Shaping an antibody interface against a DUF4258 protein

The target, a DUF4258 domain-containing protein from the DPANN group: MRKRIKYSLHAEKRMIERGISEEQIKQILEGPDFVKSEGSKRRAEKAIDERKIRIVYIEEENYIKIVTVF

The starting antibody Fv: VH: EVHLVESGGGLVQPGRSLRLSCAASGFTISDNDMHWVRQAPGKGLEWVSDITKIFDAIGYADSVKGRFTVSRDNAKNSLYLQMNSLRGEDTAIYYCAKIGESPGPFGGRGMNVWGQGTTVTVSS VL: DIQMTQSPILLSASVGDRVTITCRASQSVDEFFNWYQQRTNGSPRLLIYAASNLQSGVPSRFSGSGSGTDFTLTINSLQPDDEADYYCQQILVGPWYTFGAGTRLEIK

The two are predicted to dock like this:
Amino acid sequence: MRKRIKYSLHAEKRMIERGISEEQIKQILEGPDFVKSEGSKRRAEKAIDERKIRIVYIEEENYIKIVTVF
Amino acid sequence: EVHLVESGGGLVQPGRSLRLSCAASGFTISDNDMHWVRQAPGKGLEWVSDITKIFDAIGYADSVKGRFTVSRDNAKNSLYLQMNSLRGEDTAIYYCAKIGESPGPFGGRGMNVWGQGTTVTVSS
Amino acid sequence: DIQMTQSPILLSASVGDRVTITCRASQSVDEFFNWYQQRTNGSPRLLIYAASNLQSGVPSRFSGSGSGTDFTLTINSLQPDDEADYYCQQILVGPWYTFGAGTRLEIK
């Protein structure tokens, strides 16, 4: 099932500050190098263009909420 | 200049089908979350359907699920709504709208571009 | 299903007044919440996105506040052109992009 991605204001701010694109978020979600559950949240990371990008997200039935990016 | 123009509305009998089109200009439709929203005469706004730019997720309001199909033709830069088994309660102005490049942050974005709507009347 | 409850349904006010419209979501929608204006015979126009952010081209007398379940649209120094219907909307709990039933603002 394809899900909608919802970005918190904090995640959007971090993406703008760090030059991280929505396509890069998609790449991490589709094939992360590492995923760890932290309570109701998940942390995923992937090396993209020699840069390690990490996200914290909550996965719900119909959407994925990106909580922060670093 | 960014525009959305709906077309294909008209008067149809219950049980018939109608196909709405929404032509986008000034932006690439596949780069944006696209939506159909309707408004029955004298009533409020009702979300109908969407198709997203990321993962091409599709959603429908419960009132239209199984009868309506949203689609996108990127070559024609157009959004479509196929409406089957039309009922009287489908009578409304149908708007096309986009959520996409935000004048602000991504995650709280609203429907910032709307067409002028196309009217569908389902009556015997 | 999430319910969006606007109040009041009808509001009558004078030019120069400060008016408020409230909207309550039946479950938390965080900041994934918008306000729209629709003048007679017009298409909807985005006023406020992400609960409190003013859309480009919208006068600064409009403001939004709230998060989670309780949200408020405020119009300071009401102008004649503010006569319209106003809708709240949540965009978190998909696939529903649920609108409130609307508030009609009349200028007396």
């Amino acid at each position: 099932m394809r899900k909608r991605i919802k970005y918190s204001l904090h995640a959007e701010k971090r993406m703008i500050e760090r030059g991280i694109s929505e396509e890069q978020i998609k790449q991490i979600l589709e094939g992360p190098d590492f995923v760890k559950s932290e309570g109701s949240k998940r942390r995923a990371e992937k090396a993209i263009d020699e840069r390690k990008i990490r996200i914290v997200y909550i996965e719900e039935e119909n959407y994925i909420k990106i909580v922060t990016v670093f | 200049e960014v525009h959305l123009v709906e077309s294909g509305g008209g008067l149809v009998q219950p049980g018939r089908s109608l196909r709405l089109s929404c032509a986008a200009s000034g932006f690439t439709i596949s780069d944006n979350d696209m939506h159909w929203v309707r408004q029955a005469p004298g009533k409020g706004l009702e979300w109908v359907s969407d198709i997203t730019k990321i993962f091409d997720a599709i959603g429908y309001a419960d009132s239209v699920k199984g009868r309506f199909t949203v689609s996108r033709d990127n070559a024609k830069n157009s959004l479509y709504l196929q409406m089957n088994s039309l009922r009287g309660e489908d009578t409304a102005i149908y708007y096309c709208a986009k959520i996409g490049e935000s004048p602000g942050p991504f995650g709280g974005r609203g429907m910032n571009v709307w067409g002028q709507g196309t009217t569908v009347t389902v009556s015997s | 299903d999430i319910q969006m409850t606007q109040s009041p349904i009808l509001l009558s006010a004078s030019v120069g007044d400060r008016v408020t419209i409230t909207c309550r979501a039946s479950q938390s929608v965080d900041e994934f919440f918008n306000w729209y204006q629709q003048r007679t015979n017009g298409s909807p126009r985005l006023l406020i996105y992400a609960a409190s952010n003013l859309q480009s081209g919208v006068p600064s007398r409009f403001s939004g506040s709230g998060s989670g379940t309780d949200f408020t649209l405020t119009i300071n120094s009401l102008q004649p052109d503010d006569e319209a219907d106003y809708y709240c909307q949540q965009i978190l709990v998909g696939p529903w992009y649920t609108f409130g039933a609307g508030t009609r603002l009349e200028i007396k």

The site ran from a loop bearing Arg2 and Arg4, along the strand from Ile5 to Tyr7, to helical residues including Leu9, Glu12, Glu22 and Lys26, with Asn62, Tyr63 and Lys65 alongside. H: and L: mark the antibody's heavy and light chains, each numbered sequentially; unprefixed residues are the target's. Every structure and every effect on binding here was a computational prediction, never a measurement.

We began, with the starting design as the current lead, by trying H:D56S + H:P105D. H:Asp56 had grazed Arg2, and H:Pro105 had no steady contact. Predicted binding afterward was about unchanged. The serine made no lasting contact and the aspartate only brushed Glu12, so little seemed at stake.

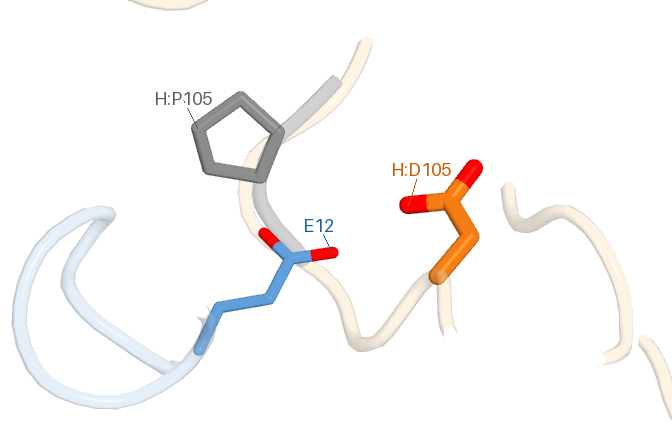
H:P105D near Glu12, with the old side chain gray, the new one orange and target residues blue. Each close-up shows one of several predicted models, with close polar atoms joined by dashes; the text counts only contacts that most of the models share.

Next came L:E31D + L:F32E + L:Y97F. L:Glu31 had hydrogen-bonded to Leu9's backbone, L:Phe32 had rested against Lys6, Tyr7 and Lys65, and L:Tyr97 had hydrogen-bonded to Arg4 and Lys6. With these edits, the modelled hold loosened sharply. No reliable pose emerged. Losing the tyrosine hydroxyl may have mattered, but the edits were not separated.

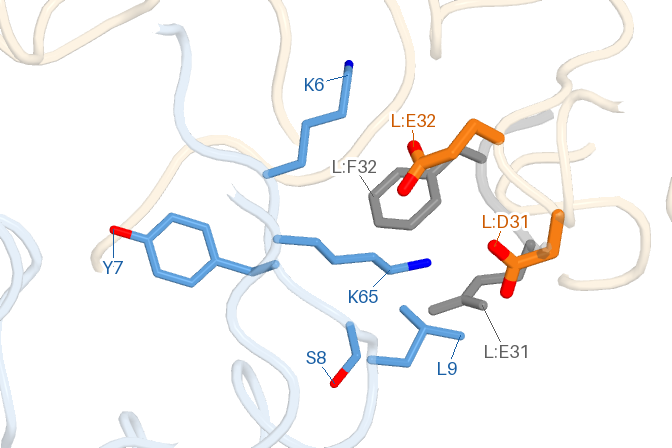
L:F32E and L:E31D beside Lys6, Tyr7, Leu9 and Lys65.

H:F106L replaced a CDR-H3 ring that lay against Tyr7, Glu12, Met15 and Glu22. The computed effect was neutral. Leucine packed on Leu9 instead, suggesting that the ring's contacts were replaceable.

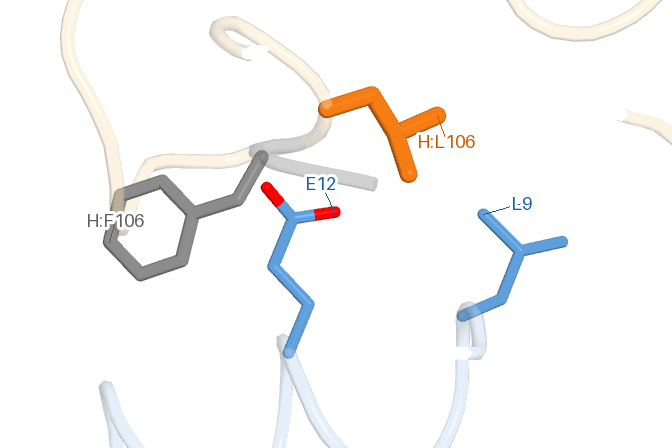
H:F106L with Leu9 and Glu12.

H:I54T changed a CDR-H2 residue that leaned on Lys26. The predicted consequence was preserved binding. Threonine only skimmed Ile5, Glu22 and Lys26, so close packing here was apparently optional.

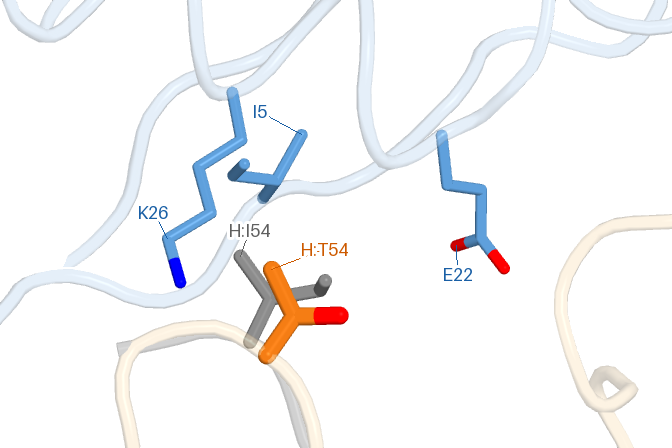
H:I54T among Ile5, Glu22 and Lys26.

L:V93G removed a CDR-L3 side chain that just reached Tyr63. Computed binding improved, and this variant became the current lead. Glycine also just reached Tyr63, and several contacts vanished, including L:Gly94's backbone hydrogen bond to Asn62. The contacts did not explain the gain; glycine's backbone freedom may have suited the loop.

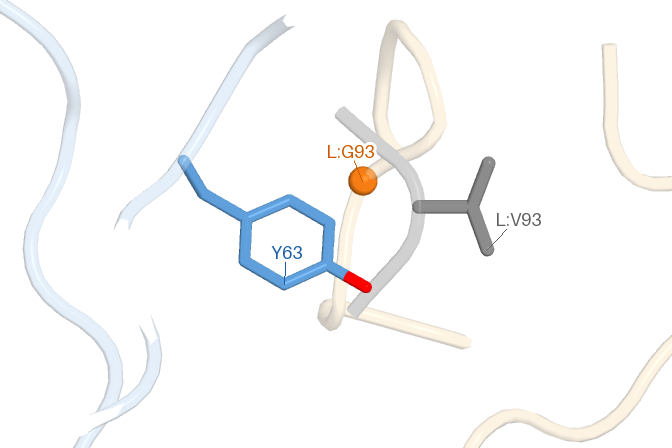
L:V93G next to Tyr63.

Then came H:A57V + H:G107S + L:E31N. H:Ala57 had packed on Arg4, H:Gly107 had no steady partner, and L:Glu31 still bonded to Leu9. The predicted hold tightened, and all three edits were carried forward. Valine spread across Arg2, Lys3 and Arg4, whose long side chains offer nonpolar stems. Serine made a backbone hydrogen bond to Glu22, while asparagine only grazed Leu9. The wider packing and new bond plausibly helped, though no edit could be credited alone.

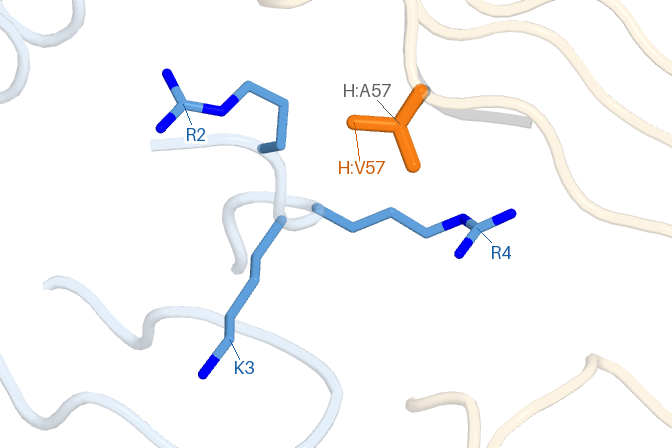
H:A57V against Arg2, Lys3 and Arg4.

H:G104L + H:G108R put side chains on two CDR-H3 glycines that had no lasting contacts. The modelled effect was negative. Leucine packed on Glu12, Lys13 and Ile16, and H:Arg108 bonded to Tyr7's backbone, packed on Leu9 and formed a salt bridge with Glu12. But neighboring H:Arg109 lost exactly those three interactions. The new arginine seemed merely to displace the old one, perhaps straining the loop.

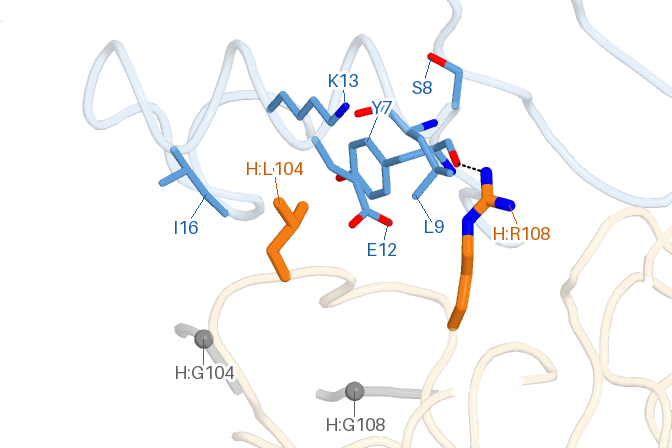
H:G108R and H:G104L near Tyr7, Leu9, Glu12, Lys13 and Ile16.

H:R109I + L:G93R changed H:Arg109 itself, the current lead's link to Tyr7, Leu9 and Glu12, and the glycine near Tyr63. The computed consequence was greatly weakened binding. Isoleucine hardly reached Glu12, and L:Arg93 hardly reached Tyr63. A hydrocarbon side chain can supply neither a salt bridge nor a hydrogen bond, a likely cost, although giving up the glycine could also have contributed.

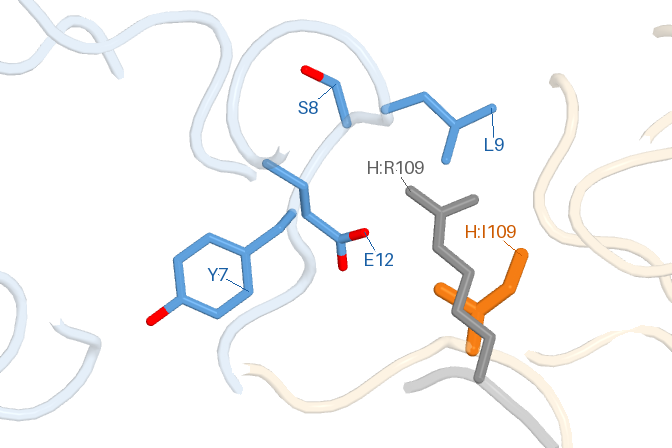
H:R109I facing Tyr7, Ser8, Leu9 and Glu12.

In H:D50G + H:R109H + L:F32L, the outgoing residues were H:Asp50, salt-bridged to Arg4; H:Arg109, salt-bridged to Glu12; and L:Phe32, resting on Lys6. Predicted binding fell steeply. The complex had no trustworthy pose to inspect. Removing two charge pairs at once was a plausible cause, since histidine is shorter than arginine and mostly uncharged.

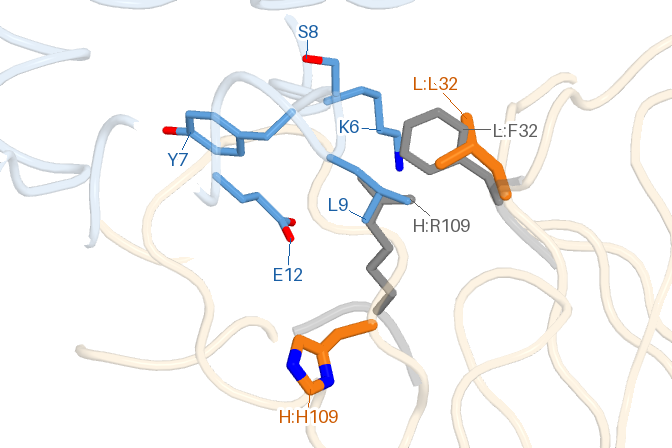
H:R109H and L:F32L with Lys6, Tyr7, Leu9 and Glu12.

H:V57S + H:S107G altered the valine covering Arg2 through Arg4 and the serine whose backbone bonded to Glu22. The hold was predicted to loosen. H:Ser57 traded the packing for a hydrogen bond to Arg2's backbone, and glycine only brushed Glu22. H:Ile54 also lost Ile5, and H:Phe55 lost Leu29. At least one of the replaced residues had apparently been useful.

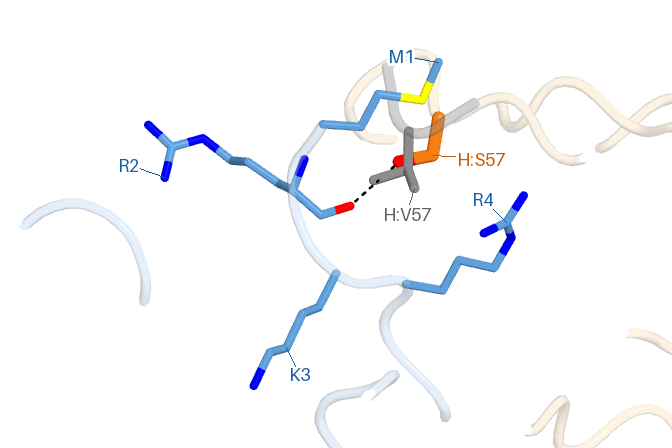
H:V57S alongside Arg2, Lys3 and Arg4.

H:P105H + L:W96A replaced a proline that grazed Glu22 and a tryptophan with no steady target contact. The computed effect was positive, and this variant became the current lead. Histidine packed on Glu12 and hydrogen-bonded to it, a sensible pairing of donor and carboxylate. Alanine made no lasting contact, but adjacent L:Pro95 gained a backbone hydrogen bond to Arg4. Either loop could have supplied the gain.

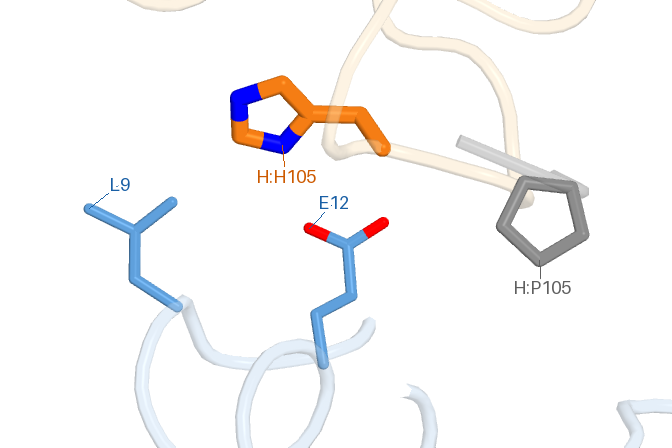
H:P105H with Leu9 and Glu12.

For H:G59A + H:S107T, the glycine had just reached Arg4, while the serine by now packed on Tyr7 and hydrogen-bonded to Glu12. The predicted consequence was preserved binding. Alanine stayed marginal. Threonine kept the serine's interactions, presumably through its own hydroxyl, and added contacts with Glu12 and Glu22 to no clear benefit.

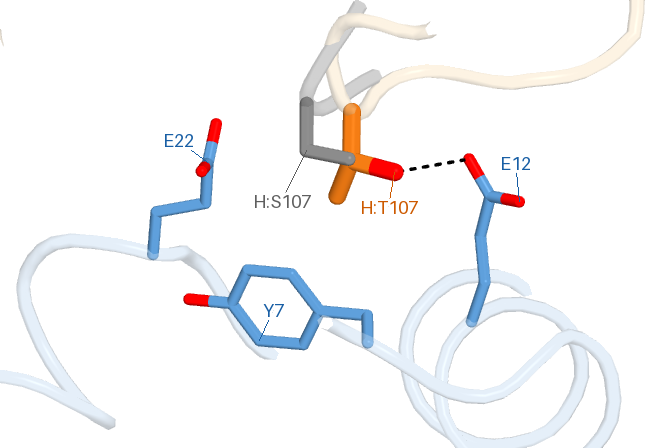
H:S107T among Tyr7, Glu12 and Glu22.

H:G59A was then tried alone, at the same fringe of Arg4. Modelled binding was essentially unchanged. The added methyl still scarcely met the arginine, so it seemed neither to fill a gap nor to clash.

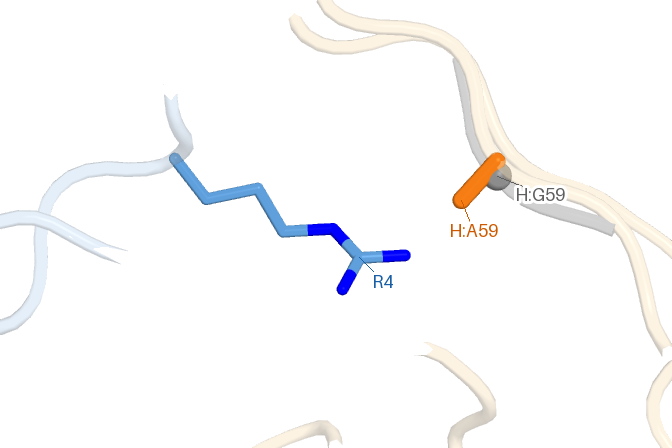
H:G59A near Arg4.

H:V57Q + L:F32V + L:L92F changed three packing residues: H:Val57 on Arg2 through Arg4, L:Phe32 on Lys6, and L:Leu92 on Tyr63. The computed hold loosened greatly. Glutamine bonded to Arg2's backbone and kept packing on Arg2 and Lys3, but lost Arg4. L:Val32 had no steady contact, and L:Phe92 only skimmed Lys6, Tyr63 and Lys65. Poorer fit at several places probably added up.

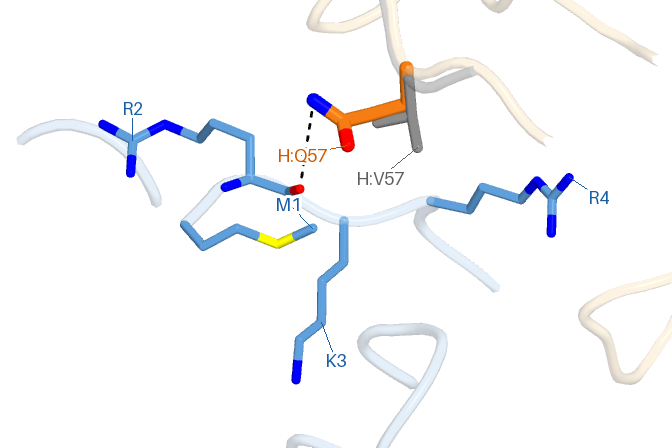
H:V57Q beside Arg2, Lys3 and Arg4.

L:F32E + L:I91T addressed two partners of Lys6, the ring packed against it and an isoleucine bonded to it through the backbone. The predicted effect was neutral. Glutamate kept the packing and added a salt bridge, while threonine kept the backbone bond. So L:F32E was tolerable here, hinting that its earlier companions, L:E31D and L:Y97F, had mattered, though the background had also changed.

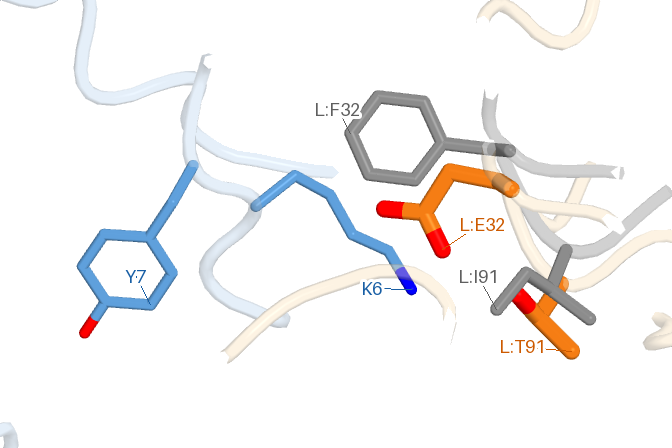
L:F32E and L:I91T with Lys6 and Tyr7.

H:F106S removed the ring that now spanned Tyr7, Glu12, Met15, Ile16 and Glu22. The modelled consequence was preserved binding. Serine made no steady contact, and H:His105 lost its hydrogen bond to Glu12. The contacts did not explain this tolerance, and it cast doubt on how much the histidine's bond contributed.

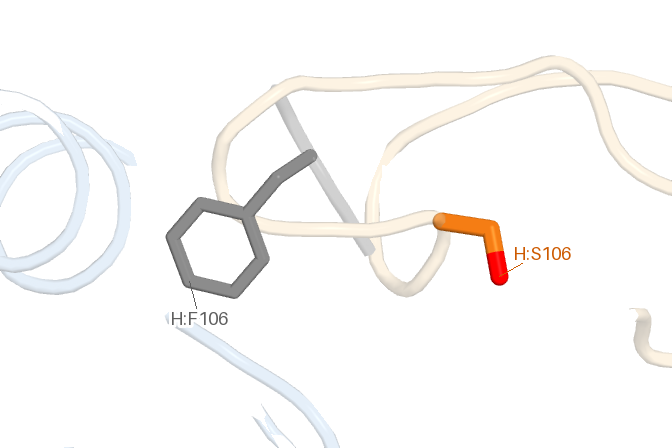
H:F106S, with no target residue close enough to be drawn.

H:F106R + L:I91D changed that same broadly packed ring and the isoleucine bonded to Lys6. Predicted binding stayed about level. Arginine only brushed Glu12 and Ile16, and the histidine's bond went again, while H:Gly108 gained a backbone bond to Glu12. Aspartate kept the bond to Lys6, as one would expect of a main-chain interaction.

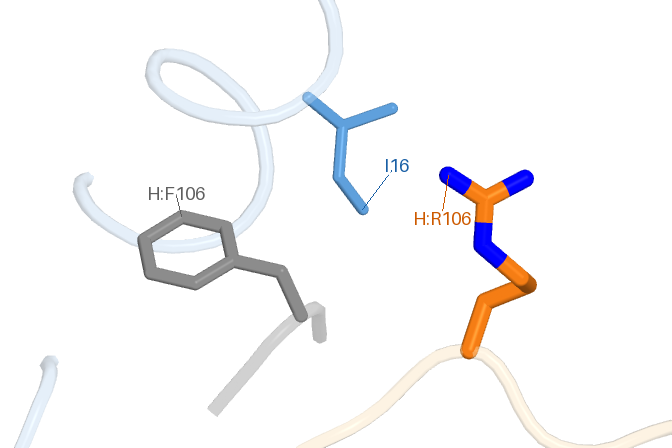
H:F106R near Ile16.

The best design overall was therefore the current lead, carrying H:A57V + H:P105H + H:G107S + L:E31N + L:V93G + L:W96A. It was predicted to bind far better than the start, with a confidently modelled interface.

Its sequence: VH: EVHLVESGGGLVQPGRSLRLSCAASGFTISDNDMHWVRQAPGKGLEWVSDITKIFDVIGYADSVKGRFTVSRDNAKNSLYLQMNSLRGEDTAIYYCAKIGESPGHFSGRGMNVWGQGTTVTVSS VL: DIQMTQSPILLSASVGDRVTITCRASQSVDNFFNWYQQRTNGSPRLLIYAASNLQSGVPSRFSGSGSGTDFTLTINSLQPDDEADYYCQQILGGPAYTFGAGTRLEIK

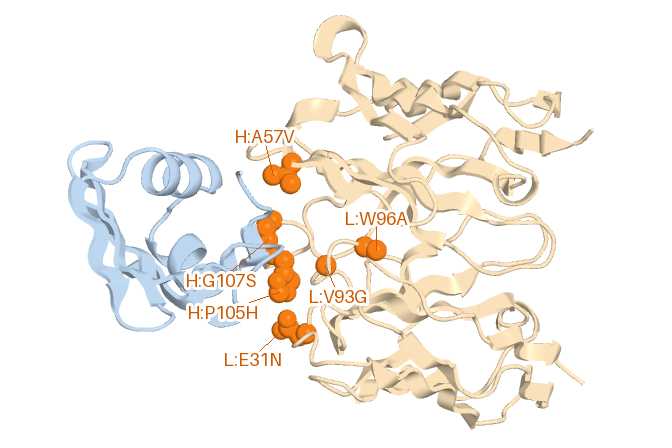
The final complex, target pale blue and binder pale orange, with side chains that differ from the start as orange spheres.

So what did this target want? The predictions favored matching its charges and covering its N-terminal stretch. Around Glu12, that meant a long, positive arginine at H:109, which also reached Tyr7's backbone, and a small hydroxyl residue at H:107; histidine at H:105 was a less certain help. Around Arg4 and Lys6, it meant acidic H:Asp50, compact nonpolar H:Val57 and hydrogen-bonding H:Tyr97. Most of these preferences came from combined edits, and only glycine at L:93 was shown to help alone. H:Phe55's packing and the salt bridges from H:Lys53 to Glu22 and L:Asp30 to Lys65 were present at both start and finish, but went untested.

The predictions left room at H:54, H:59, L:91 and, despite its broad contacts, H:106, while L:32 could meet Lys6 with either a ring or a glutamate. They argued against removing the charge pairs at H:50 and H:109, crowding the glycines at H:104 and H:108, and, more tentatively, putting polar residues at H:57, small aliphatic ones at L:32 or phenylalanine at L:92 or L:97.